Researcher: What surface does this nanobody cover on its target, Immunity protein 8 from Hyphomicrobiales?

The target sequence is: MPVKFEDITTAFEFANTNGDMGEFRAFVCRQTGKIYYQTDFMDAAEFNDELPDDIDDEEKFLALPDKRDLGLGKPLVLAFVREFLPDDFDDVRYFFSKRGAYPKFKSLLARRRAIDRWHAYENEATKQALRDWCTLHSIEIID

The starting binder is: QVQLQESGGGLVQAGGSLRLSCAASGNISSILFMGWYRQAPGKEREFVAAIFRLGGTRYADSVKGRFTISRDNAKNTVYLQMNSLKPEDTAVYYCASGDSGYWGQGTQVTVSS

Modeller: It covers a mostly helical surface, edged by loops and strands, that mixes charged and aromatic side chains. Numbering runs sequentially along each chain rather than by an antibody scheme. Every structure and outcome here comes from computation, not measurement.

Researcher: The first trial makes two swaps in the binder's CDR2, G55E and G56Q. Both glycines graze the target's Glu6, and Gly56 also its Thr10. Should this count as a gain-of-binding variant?

Modeller: No, it is predicted to lose heavily, with no reliable binding pose. The loop may need glycine's small size or flexibility.

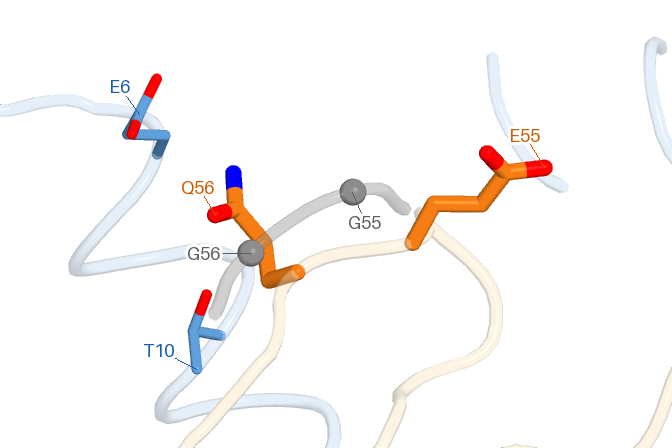
G55E and G56Q near Glu6 and Thr10, with old side chains gray, new ones orange and target residues blue. Only one of the repeated predictions is pictured each time, with dashes for its possible hydrogen bonds; a bond that most other predictions lack is treated as absent in the text.

Researcher: Leu32 in CDR1 rests on the target's Glu13 and Thr17, while Thr57 in CDR2 skims its Thr10. With L32A and T57Y, should we expect improvement?

Modeller: No, expect no meaningful change. Both new residues make only glancing contact, and small gains and losses elsewhere may cancel. The start remains the working design.

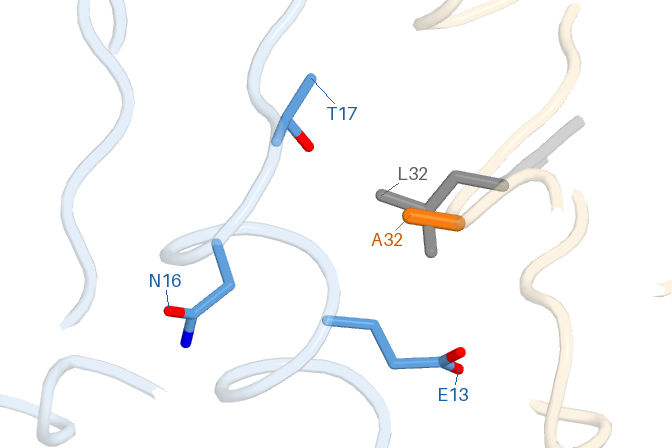
L32A beside the target's Glu13, Asn16 and Thr17.

Researcher: Arg53 in CDR2 forms salt bridges with the target's Glu13 and Glu122 and hydrogen-bonds to its Asn123. Asp99 in CDR3 brushes its Thr17 and Met21. Is binding better with R53L and D99G?

Modeller: No, far worse in the prediction, with no convincing pose. Leucine cannot make arginine's polar side-chain bonds, though D99G could also contribute.

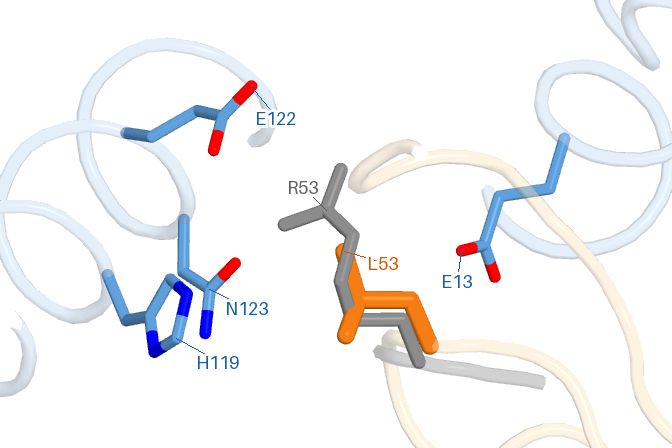
R53L among the target's Glu13, Glu122 and Asn123.

Researcher: In CDR2, Leu54 lies against the target's Glu13, Asn123 and Thr126, and Arg58 against its Tyr37 and Phe47. True or false: L54Y with R58H would outperform the working design.

Modeller: False, it is predicted to underperform badly and finds no dependable pose. Tyrosine may be too bulky there, but the swaps cannot be separated.

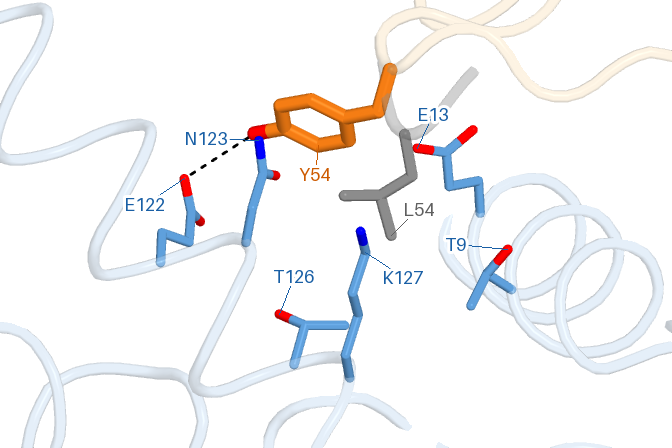
L54Y near the target's Glu13, Asn123 and Thr126.

Researcher: Is R58L alone, facing those same two aromatic rings, expected to keep, gain or lose binding?

Modeller: It is likely to gain. The pose shifts, and Leu58 keeps both contacts while adding the target's Thr10. A compact hydrophobic side chain probably suits this patch better than a long charged one. R58L joins the working design.

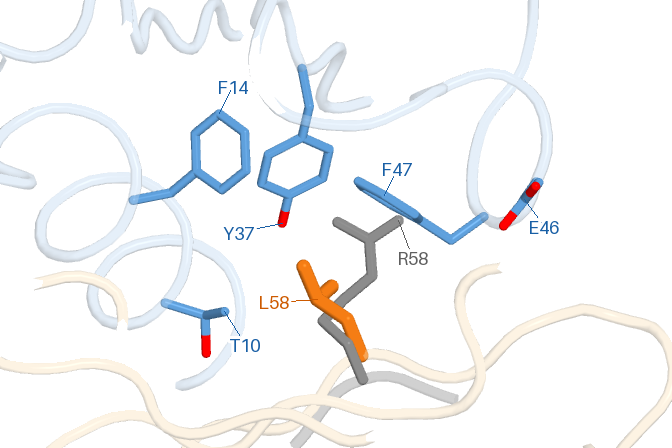
R58L with the target's Thr10, Tyr37 and Phe47.

Researcher: Leu54 now contacts the target's Glu13 and Asn123, and Ser100 in CDR3 grazes its Met21. Could L54I with S100T cost some grip?

Modeller: Yes, the predicted grip loosens. Ile54 keeps those contacts and adds the target's Thr126, while Thr100 stays peripheral, so the contacts don't explain the decline.

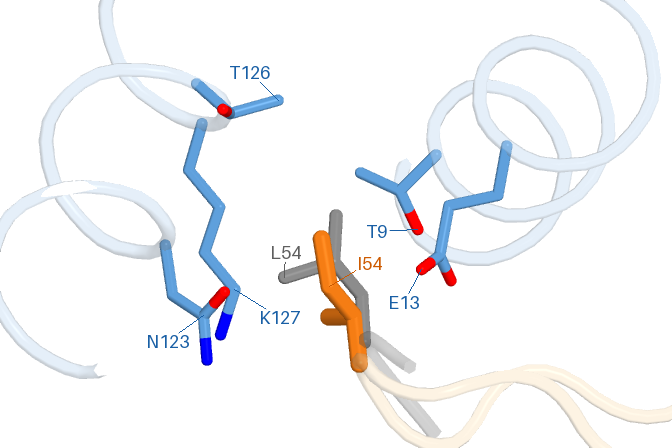
L54I near the target's Glu13, Asn123 and Thr126.

Researcher: Arg53's side chain currently bonds with the target's Glu122 and Asn123. Is R53Y a gain-of-binding swap?

Modeller: No, it loses predicted binding. Tyr53 keeps a backbone hydrogen bond to the target's Glu13 and engages its His119, but drops both of arginine's side-chain bonds. A large ring seems a poor exchange in this polar spot.

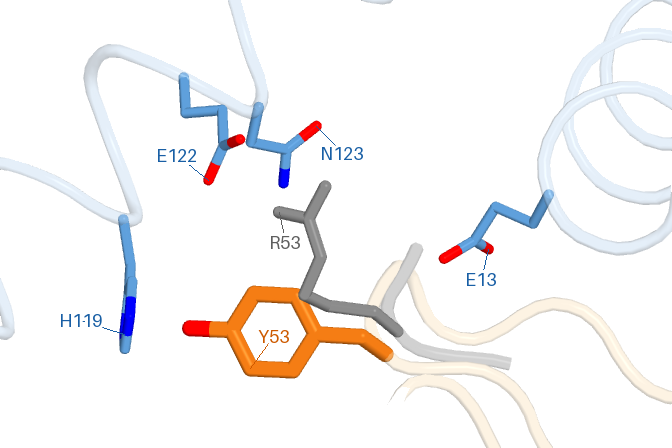
R53Y among the target's His119, Glu122 and Asn123.

Researcher: If we introduced L54I by itself, where leucine meets the target's Glu13 and Asn123, should the binder improve?

Modeller: No, expect a steep decline. Contacts again persist, with the target's Thr126 added, yet the swap is harmful without S100T. Perhaps branching next to the backbone fits poorly.

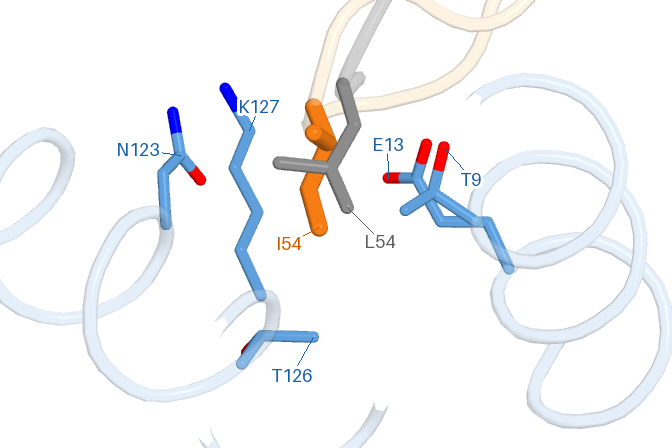
L54I between the target's Thr9, Glu13 and Asn123.

Researcher: Gly56 sits lightly against the target's Glu6 and Thr10. Does the binder do better with G56R?

Modeller: No, much worse: the prediction yields no credible pose. Arginine could in principle pair with the glutamate, but both variants replacing this glycine fail, suggesting little room for a long side chain.

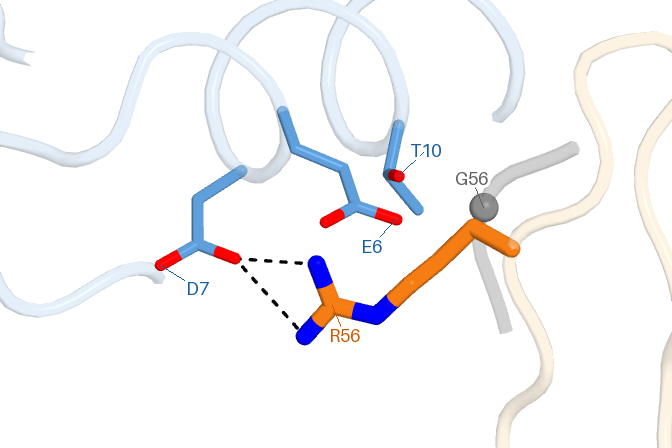
G56R near the target's Glu6, Asp7 and Thr10.

Researcher: Phe52 in CDR2 covers the target's Thr10, Glu13 and Phe14, and Leu58 its Thr10, Tyr37 and Phe47. True or false: F52S with L58F would beat the working design.

Modeller: False, it is predicted to fall far behind, without a trustworthy pose. Serine removes much hydrophobic surface and phenylalanine may crowd position 58; either could be responsible.

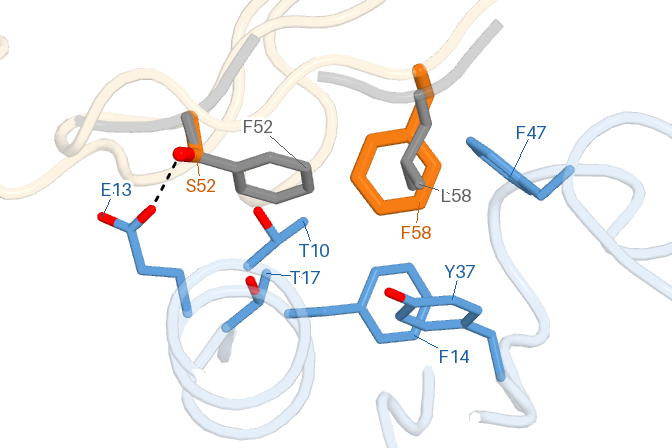
F52S and L58F facing the target's Thr10, Phe14, Tyr37 and Phe47.

Researcher: In the working design's CDR1, neither Asn27 nor Leu32 has a steady target contact. Would N27D with L32N keep, gain or lose binding?

Modeller: A gain is predicted. Asn32 hydrogen-bonds to the backbone of the target's Asn16, and Asp27 just reaches its His119. The amide may anchor the loop as leucine cannot, though credit stays with the pair. Both carry forward.

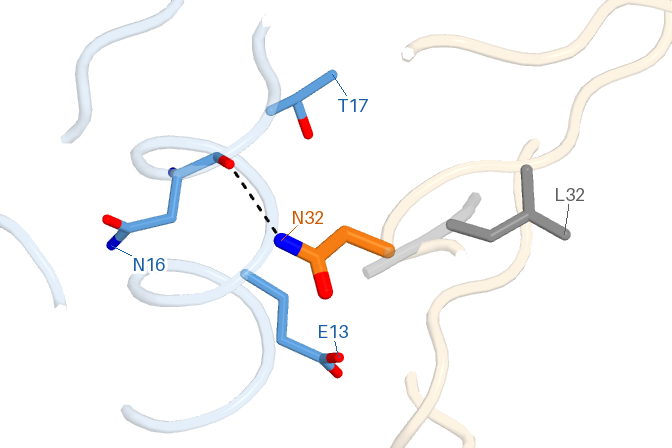
L32N beside the target's Glu13, Asn16 and Thr17.

Researcher: In CDR3, Ser97 skims the target's Met21, and Gly98 its loop from Thr17 to Met21. Could S97F with G98D cost any grip?

Modeller: No, the modelled grip stays about as before. Asp98 settles against the target's Thr17, but Phe97 hardly engages and the binder's Arg53 loses its salt bridge to the target's Glu13, perhaps an even trade.

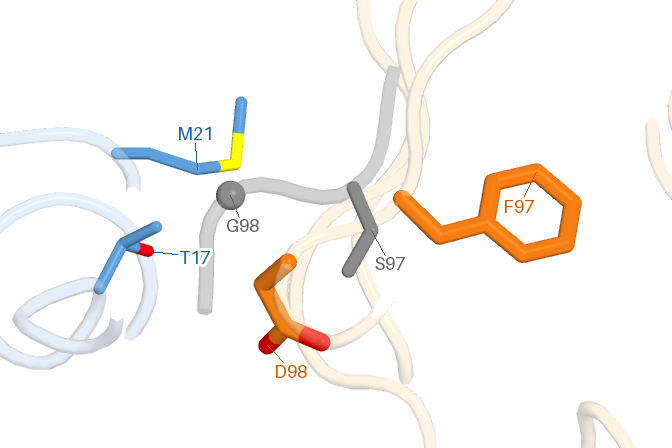
S97F and G98D near the target's Thr17 and Met21.

Researcher: Leu54 now nestles among the target's Thr9, Glu13, Asn123 and Thr126. Should L54K be considered a gain?

Modeller: No, the predicted loss is large. Of these, Lys54 retains only Glu13, without forming a salt bridge, and neighbouring Arg53 loses contacts too. The pocket seems to want leucine's shape rather than a charge.

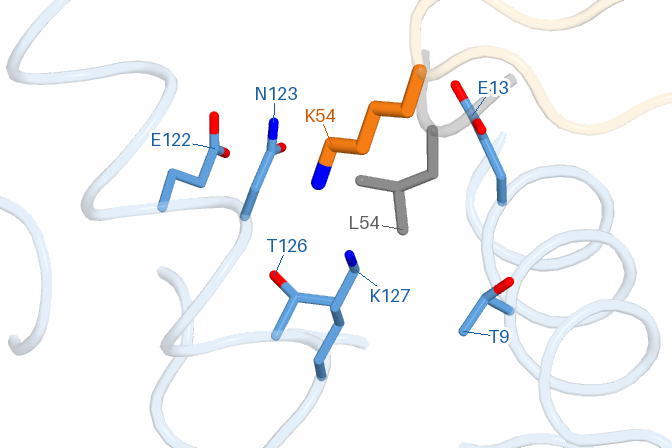
L54K among the target's Thr9, Glu13, Asn123 and Thr126.

Researcher: In CDR1, Ser29 hydrogen-bonds to the target's His119 and Ser30 to its Lys106. Should we expect improvement from S29N with S30D?

Modeller: Yes, improvement is expected. Asn29 leans on the target's His119, while Asp30 hydrogen-bonds to its Tyr102 and forms a salt bridge with its Lys106. The binder's Asp27 now pairs with that lysine too, so charge matching is a plausible explanation. Both swaps enter the working design.

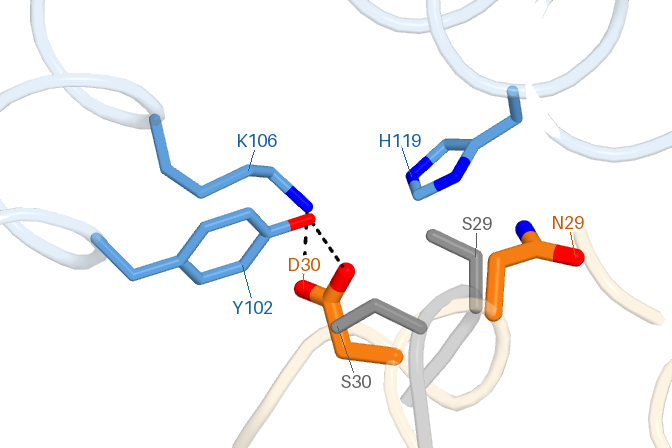
S29N and S30D with the target's Tyr102, Lys106 and His119.

Researcher: Arg53 now bonds with the target's Glu13 and Asn123, and Ser100 brushes its Met21. Is binding better with R53N and S100L?

Modeller: No, predicted binding is about the same. Asn53 keeps only the backbone bond to the target's Glu13, while Leu100 packs against its Met21 and Phe41. That packing may offset lost polar contacts, or a small polar residue may suffice at 53. Neither swap is kept.

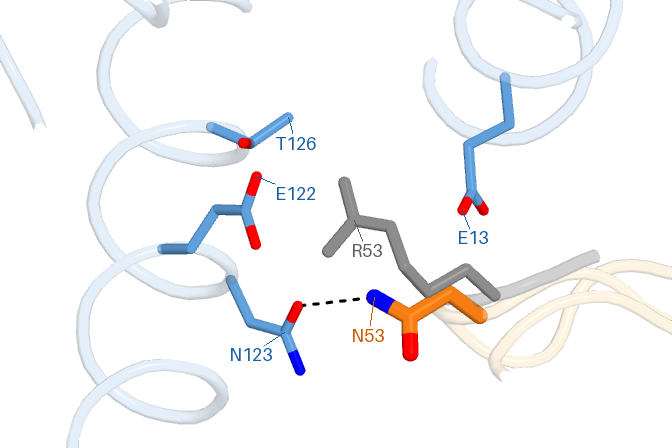
R53N near the target's Glu13, Glu122 and Asn123.

Researcher: Asp27 has its salt bridge to the target's Lys106 and a hydrogen bond to its His119. True or false: D27G would outperform the working design.

Modeller: False, it is predicted to underperform. Gly27 makes no lasting contact, and the binder's Asp30 trades the target's Tyr102 for its His119. Asp27 probably helps position the loop as well as supplying charge.

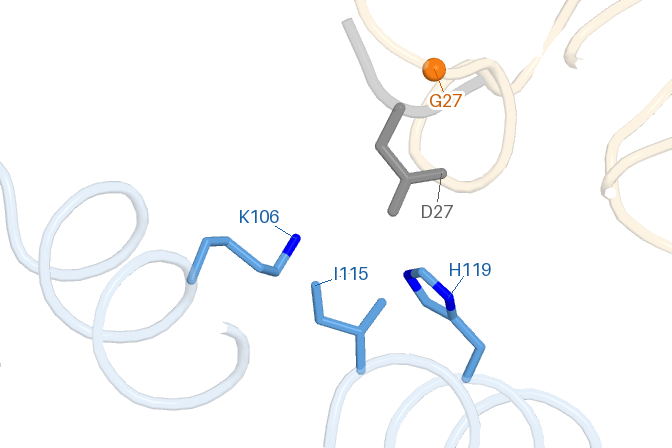
D27G near the target's Lys106, Ile115 and His119.

Researcher: Leu54's pocket now includes the target's Lys127, and Tyr59 in CDR2 grazes the target's Glu46 and Phe47. Would L54D with Y59R keep, gain or lose binding?

Modeller: It is likely to lose a great deal. Asp54 hydrogen-bonds to the target's Thr9 and Thr10 but leaves its Asn123, Thr126 and Lys127, while Arg59 remains marginal. Lost packing at 54 is the likelier cause, though it is not isolated.

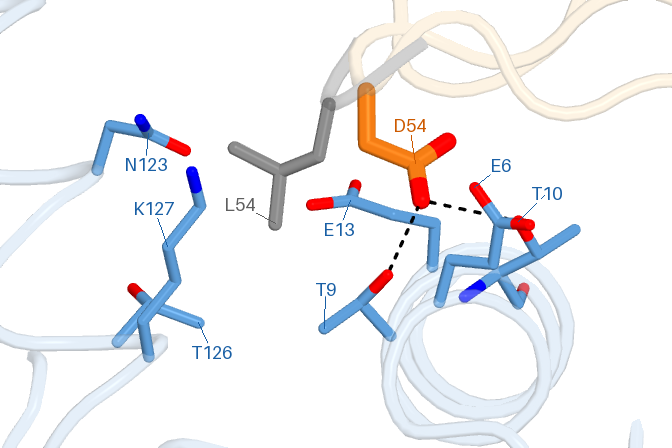
L54D among the target's Thr9, Thr10, Asn123 and Lys127.

Researcher: Asp30 holds the target's Tyr102 and Lys106, and Asp99 skirts its loop from Thr17 to Asp20. Could D30G with D99R cost some grip?

Modeller: Yes, the computed grip loosens. Arg99 hydrogen-bonds to the backbone of the target's Asn16, but Gly30 merely brushes its His119, and both salt bridges to its Lys106 disappear. Losing that cluster probably outweighs the new bond.

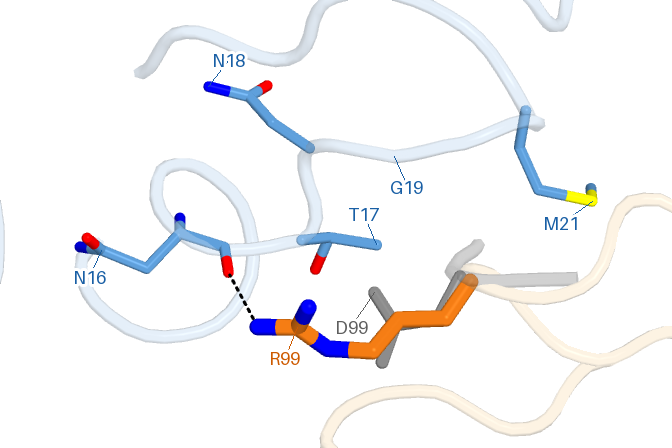
D99R beside the target's Asn16, Thr17 and Asn18.

Researcher: Which design is best overall?

Modeller: The one carrying N27D, S29N, S30D, L32N and R58L. It is predicted to bind far better than the start, with a confidently modelled interface.

Its sequence is: QVQLQESGGGLVQAGGSLRLSCAASGDINDINFMGWYRQAPGKEREFVAAIFRLGGTLYADSVKGRFTISRDNAKNTVYLQMNSLKPEDTAVYYCASGDSGYWGQGTQVTVSS

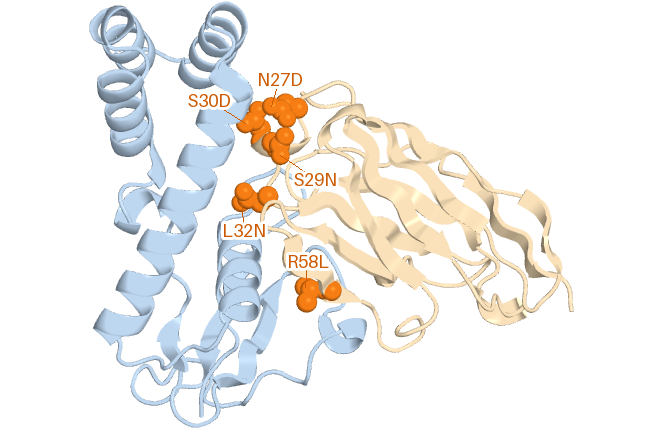
The final complex, with the target pale blue, the binder pale orange and changed side chains as orange spheres.

Researcher: What does this target want from a binder?

Modeller: The predictions favor a hydrophobic CDR2 grip beside a polar CDR1. The binder's Phe52 covers the target's Thr10, Glu13 and Phe14, Leu54 fits between its Thr9 and Asn123, and Leu58 meets its Tyr37 and Phe47. Arg53 bonds with the target's Glu13, though asparagine is tolerated alongside S100L. In CDR1, they favor aspartates at 27 and 30 facing the target's Lys106, with Asn29 against its His119 and Asn32 reaching its backbone. The binder's framework residues Tyr37, Phe47 and Trp103 add aromatic packing around the target's Phe41 and Met42, while no variant with a CDR3 swap improves.

The predictions argue against long side chains in place of Gly55 and Gly56, large hydrophobic ones at 53, and removing the CDR1 aspartates. Above all, they favor keeping leucine at 54, where even isoleucine fares poorly.